Side-chain swaps in a nanobody against a DUF1488 family protein

The site on the DUF1488 family protein of Allopusillimonas soli posed a mixed chemical problem. Its largely helical surface set nonpolar side chains among charged ones, so a binder had to cover the former while leaving the latter water or polar partners.

Target sequence: MGEFAKKTEAKFEDDCIRFSWDNADGRRDYEISGAALRQVFGARDNTGSELLEAFERGREQITRAVALSLNAPTDGVTELGTGDFGQEENSNGMAPP

Starting nanobody: QVQLVESGGGLVQPGGSLRLSCAASGITISDNVMGWYRQAPGKQRELVARSLSGFKPVYADSVKGRFTISRDNDKSTVYLQMNSLKPEDTAVYYCNIIIFSPDGLDYTDSWGQGTQVTVSS

Predicted complex (target, then binder):
């Protein structure tokens, strides 16, 4: 298990990587889809080893996505998808035309 | 040590405008994430607008088309232009900076003390 996966207590579950982060407002739980790990971070399939290796490769962008997920309300797991990783299109909060 | 100082809040009538400023000291803002958040009494703090160099700004749905975030990196200052203000915009507005560690494996953030915006007839 890599350094980032240890830091975040990352686990493979249900074709996703679930992990935790100690934010300023307390501990929050996160989930990254296998699709995002394949499309953005180079996982070859949804096997646990491939998704965890992709999770390690994406550590800098995943850290950024966690930092940018700061919202006042959260009642559970924050889901991170392809659009959360520094691409030109952002499905959340895009300014109106 | 990073310090953020907000200014420009005040009392304004519905339909009015205000421009908030957030001056950062102890850091260059050009590569950092700057944001405006607000908190009304009895409510949770919410994102209003976020600026990251090289990306389109992000806005809360409730303020799109009315508020504009901008930055002046030479002055280490971020702005929030607030137009067409409504009573529901009444809140303390906070500036925030997110600073990433050099290895990219962590971040810290800092907050200003806030500036009050009150929209009332």
């Amino acid at each position: 298990m890599g350094e980032f996966a240890k830091k975040t207590e990352a686990k493979f579950e249900d074709d996703c990587i679930r992990f935790s982060w100690d934010n300023a407002d307390g501990r929050r739980d996160y989930e990254i889809s296998g699709a995002a790990l394949r499309q953005v971070f180079g996982a070859r399939d949804n096997t646990g080893s491939e998704l965890l290796e992709a999770f390690e490769r994406g550590r800098e962008q995943i850290t950024r996505a966690v930092a940018l997920s700061l919202n006042a309300p959260t009642d559970g797991v924050t889901e991170l998808g392809t659009g959360d990783f520094g691409q030109e299109e952002n499905s959340n909060g895009m300014a109106p035309p | 040590q990073v310090q953020l100082v907000e200014s420009g809040g005040g009392l304004v009538q519905p339909g009015g405008s205000l421009r908030l400023s957030c001056a950062a000291s102890g850091i260059t803002i050009s590569d950092n994430v700057m944001g405006w958040y607000r908190q009304a009494p009895g409510k949770q703090r919410e994102l209003v607008a976020r600026s990251l160099s090289g990306f389109k700004p992000v806005y809360a749905d409730s303020v799109k088309g009315r508020f504009t975030i901008s930055r002046d990196n030479d002055k280490s200052t971020v702005y929030l232009q607030m137009n067409s203000l409504k009573p529901e915009d009444t809140a303390v507005y906070y500036c925030n900076i997110i600073i990433f560690s050099p290895d990219g494996l962590d971040y810290t953030d800092s907050w200003g003390q806030g500036t009050q915006v009150t929209v009332s007839s």

All structures and the effect of every swap were predicted by computer, not measured. Numbering runs sequentially along each chain, not by an antibody scheme, and residues are the binder's unless marked as the target's.

Trial 1. The F100->D form was predicted to perform far worse than the starting design. In CDR3, F100 had rested against target T63, R64 and A67, whereas the variant could not be placed reliably. Despite the nearby arginine, a small charged group probably could not replace the ring's packing.

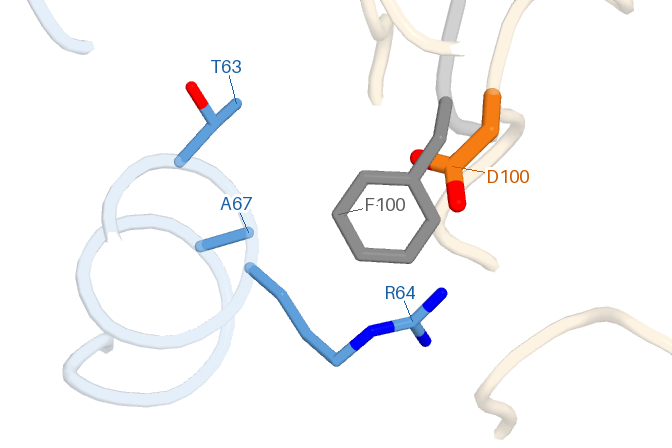
F100->D laid onto the earlier pose, with the old side chain gray, the new one orange and target T63, R64 and A67 blue. Throughout, dashed lines are the polar contacts of just the one model drawn; the text counts only contacts that most of the models share.

Trial 2. Predicted binding of the Y107->H variant was impaired. This CDR3 tyrosine had contacted target W21, V66 and A67 and hydrogen-bonded to target N23. Histidine gave no dependable pose, perhaps because its smaller, more polar ring suited that mostly nonpolar patch poorly.

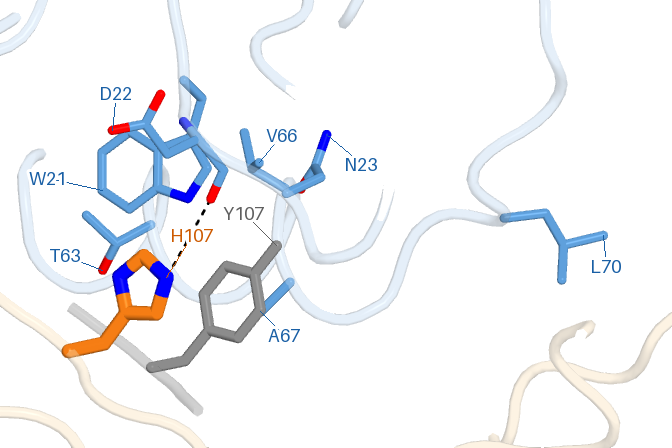
Y107->H near target W21, N23, V66 and A67.

Trial 3. With R50->P and F100->Y, the computed verdict was worse binding. R50 in CDR2 had touched target L68 and hydrogen-bonded to its backbone, while F100 had covered target T63, R64 and A67. The new placement was uncertain. Proline cannot donate that bond and tyrosine adds a hydroxyl, but neither swap was isolated.

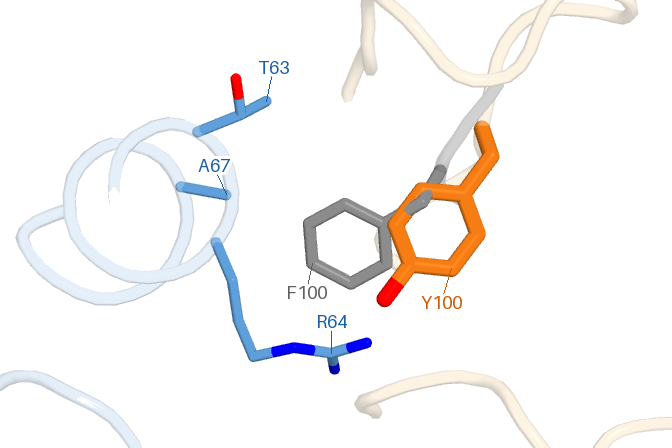
F100->Y laid onto the earlier pose, beside target T63, R64 and A67.

Trial 4. Taken alone, L105->G was predicted to bind more tightly than the starting design, and it was carried forward. The CDR3 leucine had leaned on target R59; glycine only grazed target F4, K7, W21 and T63, while Y107 gained contact with target T63. A smaller, more flexible residue may have let the loop settle better.

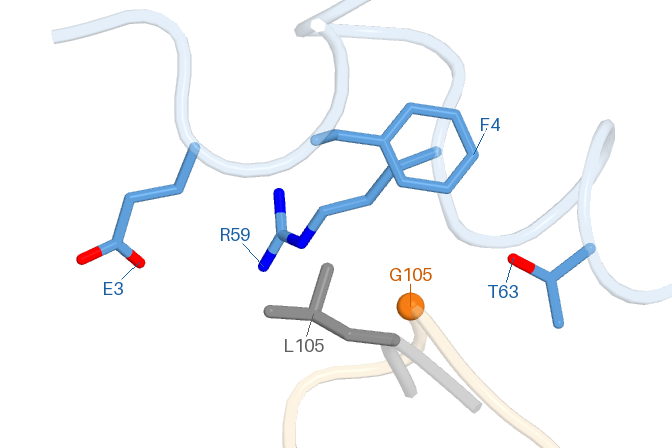
L105->G near target E3, F4, R59 and T63.

Trial 5. The form with V33->I and I98->P was predicted to perform worse than the best design so far. The pose moved, and in CDR1, I33 met target A67 and L68 where valine had only brushed the latter. In CDR3, proline lost most of isoleucine's packing on target A67 and L70. That loss may have outweighed the gain, though the swaps were not separated.

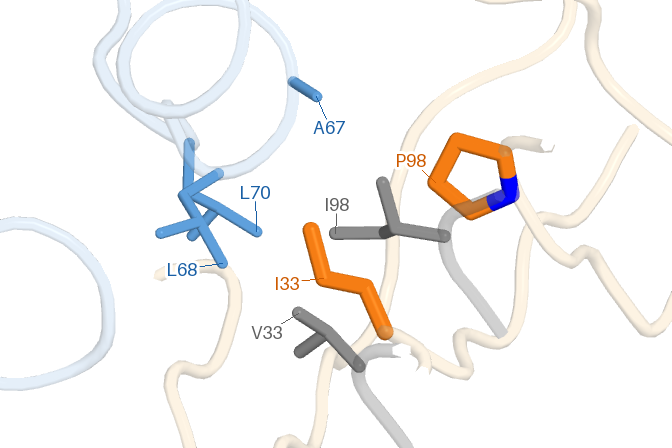
V33->I and I98->P near target A67, L68 and L70.

Trial 6. Modelled binding of the Y107->R variant was severely impaired. Tyrosine had lain against target W21, T63, V66 and A67 and bonded to target N23, but arginine yielded no trustworthy arrangement. A flexible, charged chain was probably a poor substitute for the ring.

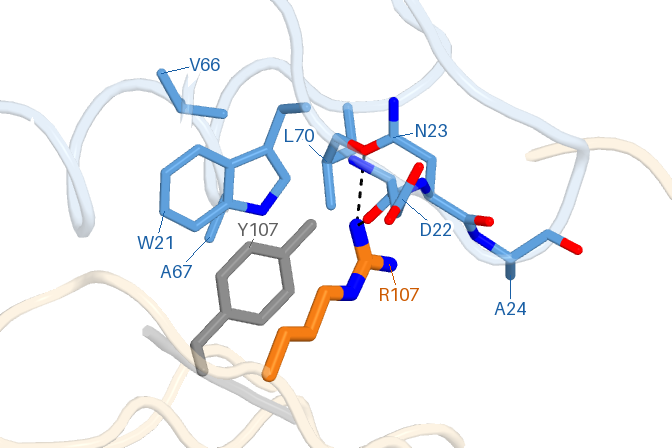
Y107->R near target W21, N23, V66 and A67.

Trial 7. For R50->D, the computed verdict was much worse binding. Arginine had rested on target L68, and the variant had no reliable placement. Aspartate plausibly offered too little reach and brought a negative charge to a nonpolar contact.

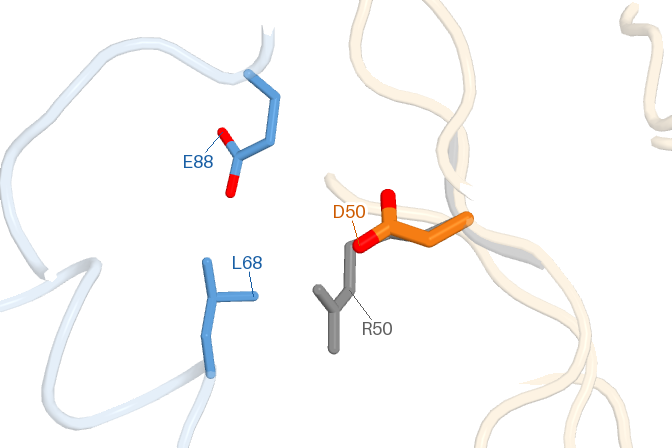
R50->D laid onto the earlier pose, beside target L68 and E88.

Trial 8. Taken together, R50->Q and F55->W were predicted to tighten binding, and both were kept. Q50 retained contact with target L68. Also in CDR2, F55 had merely skimmed target E89, whereas W55 spread across target Q61, R64, A65, L68, F85 and G86 in a shifted pose. Y37 and L47 reached target N71 and L52 reached target R64, while I98 lost target L70 and Y107 lost target V66. The broad indole was a plausible contributor, but the credit belonged to the pair.

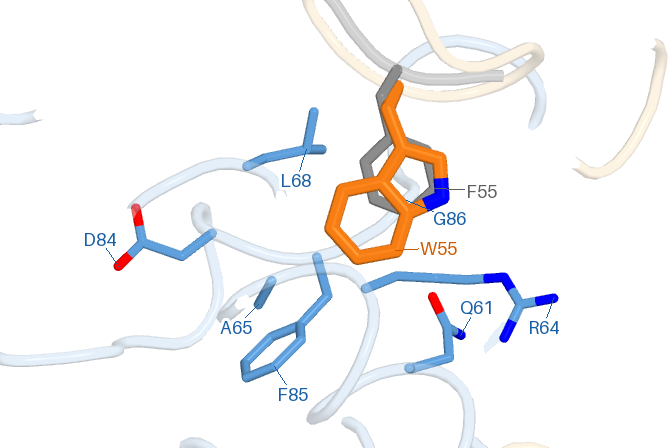
F55->W with the old binder laid onto the new pose, near target Q61, R64, A65, L68, F85 and G86.

Trial 9. The Y107->S form was predicted to perform far worse than the best design so far. Serine exchanged packing on target W21, A67 and L70 for hydrogen bonds to target W21, N23 and the D22 backbone. The binder shifted and gained some contacts, but V33 and W55 lost target L68, and W55 also lost target A65. The new bonds apparently did not repay the lost packing.

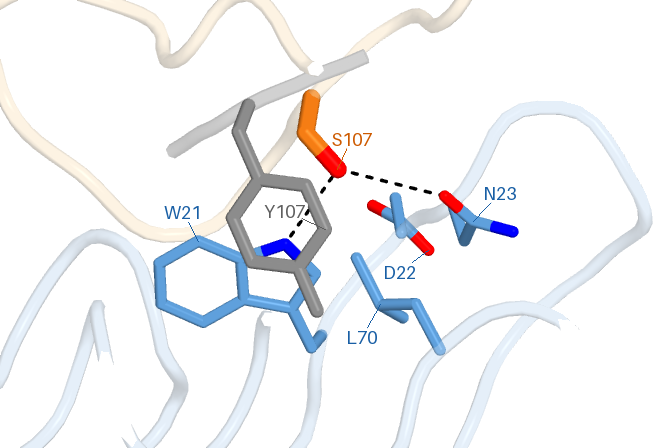
Y107->S with the old binder laid onto the new pose, near target W21, D22, N23 and L70.

Trial 10. Predicted binding of the Y107->L variant was greatly impaired. Leucine kept target W21 and A67 and touched target T63 instead of L70, while Q50 gained a bond to the target A67 backbone. These contacts did not explain so large a drop, though nonpolar character alone seemed insufficient.

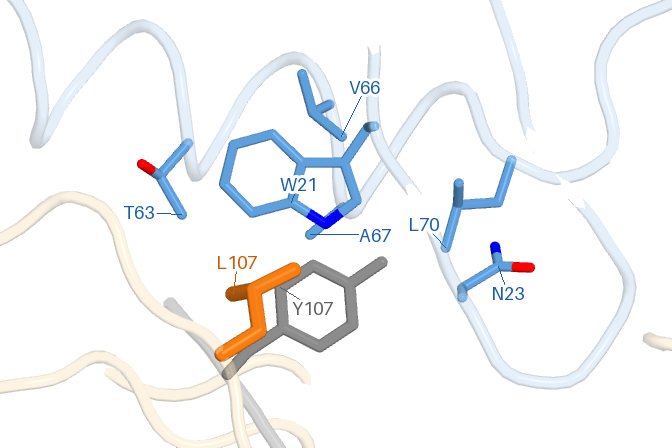
Y107->L near target W21, T63, A67 and L70.

Trial 11. With W55->L and I98->Y, the computed verdict was far worse binding. W55 had covered a wide patch around target L68, and I98 had sat on target A67; the variant could not be positioned with confidence. Lost surface at 55, crowding at 98, or both could have been responsible.

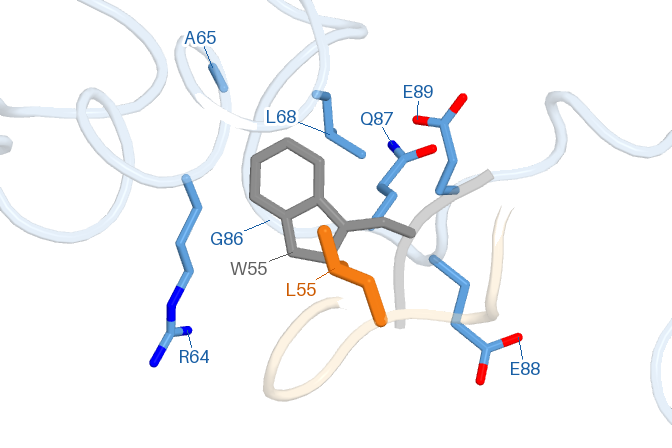
W55->L near target R64, A65, L68 and G86.

Trial 12. Together, D31->G and D103->S were predicted to weaken binding. Position 31 in CDR1 still grazed target R64, and position 103 in CDR3 kept its backbone hydrogen bond to target R59. The unchanged contacts gave no explanation, although removing negative charges near these arginines may have reduced longer-range attraction.

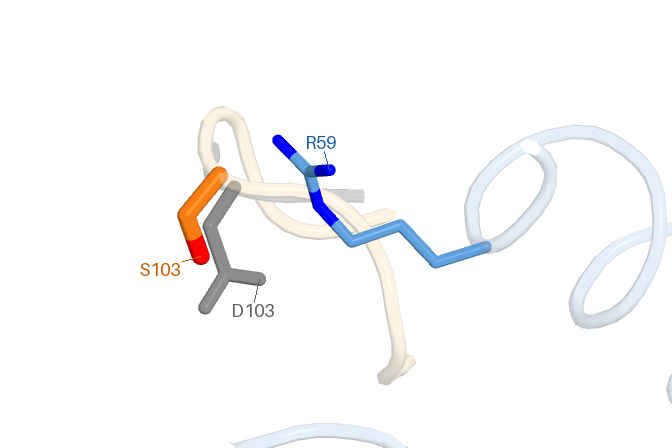
D103->S beside target R59.

Trial 13. The I98->L form was predicted to perform better than the best design so far and replaced it. Both isomers rested on target A67. Q50 gained a hydrogen bond to that residue's backbone, while Y37 lost its bond to target N71 and Y107 lost target L70. Moving the side-chain branch may have eased the fit, but the contacts did not settle the cause.

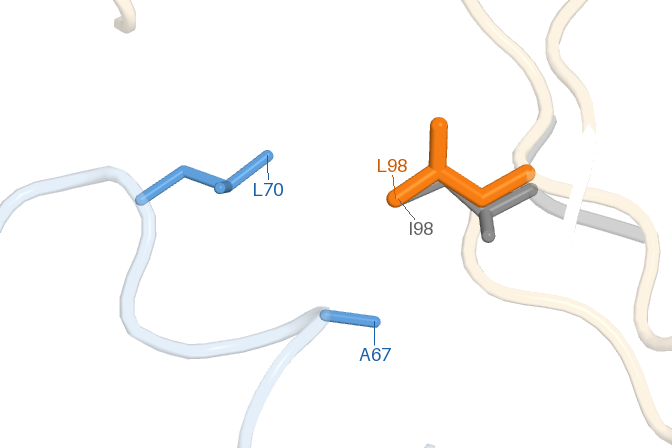
I98->L near target A67 and L70.

Trial 14. Modelled binding of the G54->A variant was severely impaired. This CDR2 glycine had lightly touched target G86 and Q87. Alanine met target E88, but L52 lost target R64 and W55 lost target Q61 and A65. Even one added methyl group apparently disturbed the seating of the loop.

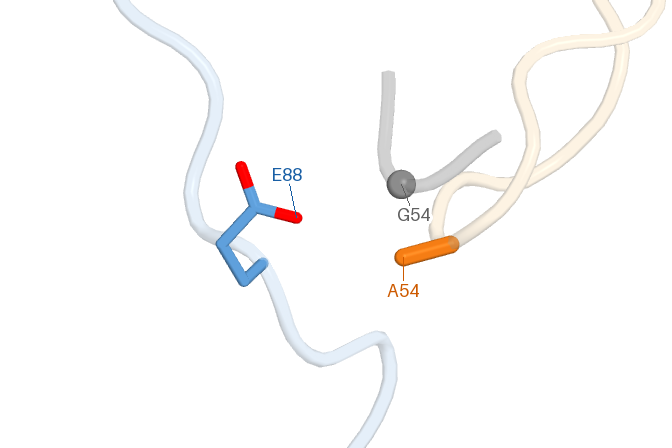
G54->A beside target E88.

Trial 15. For S101->T, the computed verdict was roughly steady binding, and the swap was not kept. Neither residue made lasting target contact from this CDR3 position, which probably explained the tolerance. A new backbone hydrogen bond between G54 and target Q87 brought no evident benefit.

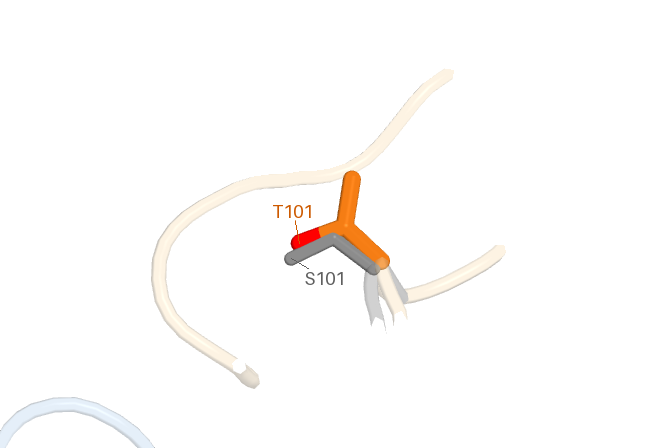
S101->T, with no target residue close enough to draw.

Trial 16. The variant combining D103->Q and Y107->F was predicted to bind less tightly than the best design so far. Q103 kept the backbone bond to target R59, and F107 added target T63, V66 and L70 to tyrosine's contacts with target W21 and A67. The bond to target T63 passed from G104 to G105. Wider contact was thus not enough; the missing charge, the missing hydroxyl or both may have mattered.

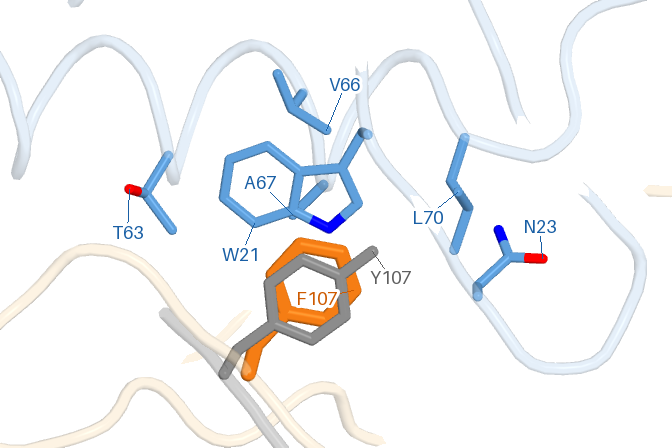
Y107->F near target W21, T63, V66, A67 and L70.

Trial 17. The form with W55->L alone was predicted to perform far worse than the best design so far. Tryptophan's broad footprint shrank to a glancing contact with target L68, the pose moved, and G104 lost its bond to target T63. Leucine was probably too small to span this patch.

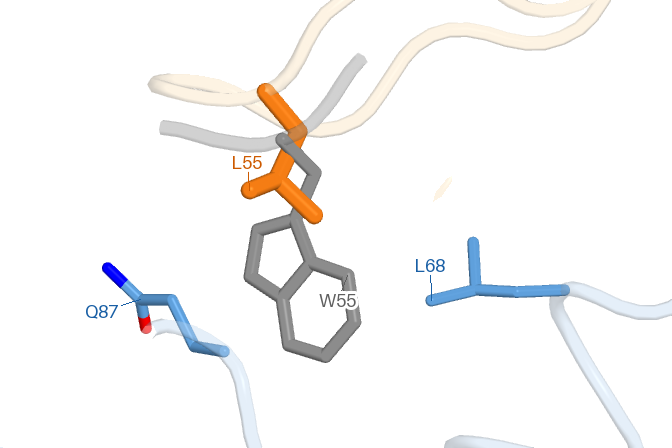
W55->L with the old binder laid onto the new pose, near target L68 and Q87.

The overall best design came from trial 13 and carried R50->Q, F55->W, I98->L and L105->G. It was predicted to bind far better than the start, with moderate confidence in the modelled interface.

Final sequence: QVQLVESGGGLVQPGGSLRLSCAASGITISDNVMGWYRQAPGKQRELVAQSLSGWKPVYADSVKGRFTISRDNDKSTVYLQMNSLKPEDTAVYYCNILIFSPDGGDYTDSWGQGTQVTVSS

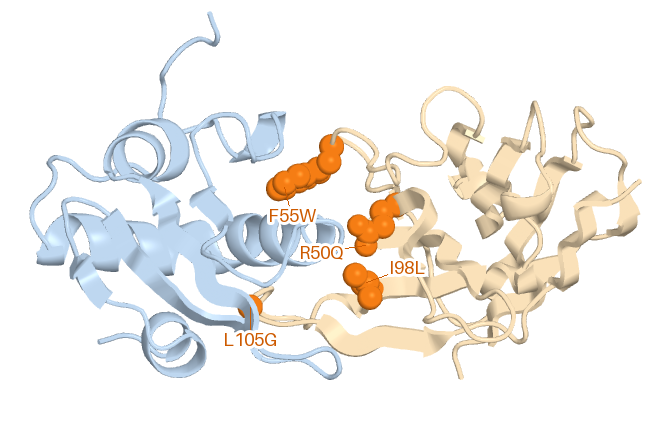
The final complex, with the target pale blue, the binder pale orange and side chains that differ from the start as orange spheres.

The predictions favored a binder that covered the target helix around T63 to L68 with aromatic side chains: tryptophan at 55 reaching across to target F85 and G86, phenylalanine at 100 over target T63, R64 and A67, and tyrosine at 107 against target W21 and A67. Around these, they favored leucine at 98, glycines at 54 and 105, and neutral glutamine at 50 alongside W55. Support for retaining D31 and D103, and for avoiding proline at 50 and 98, came only from combined swaps. The predictions disfavored aspartate at 50 or 100, added bulk at 54, leucine at 55 and every tested replacement at 107, even those that formed new hydrogen bonds.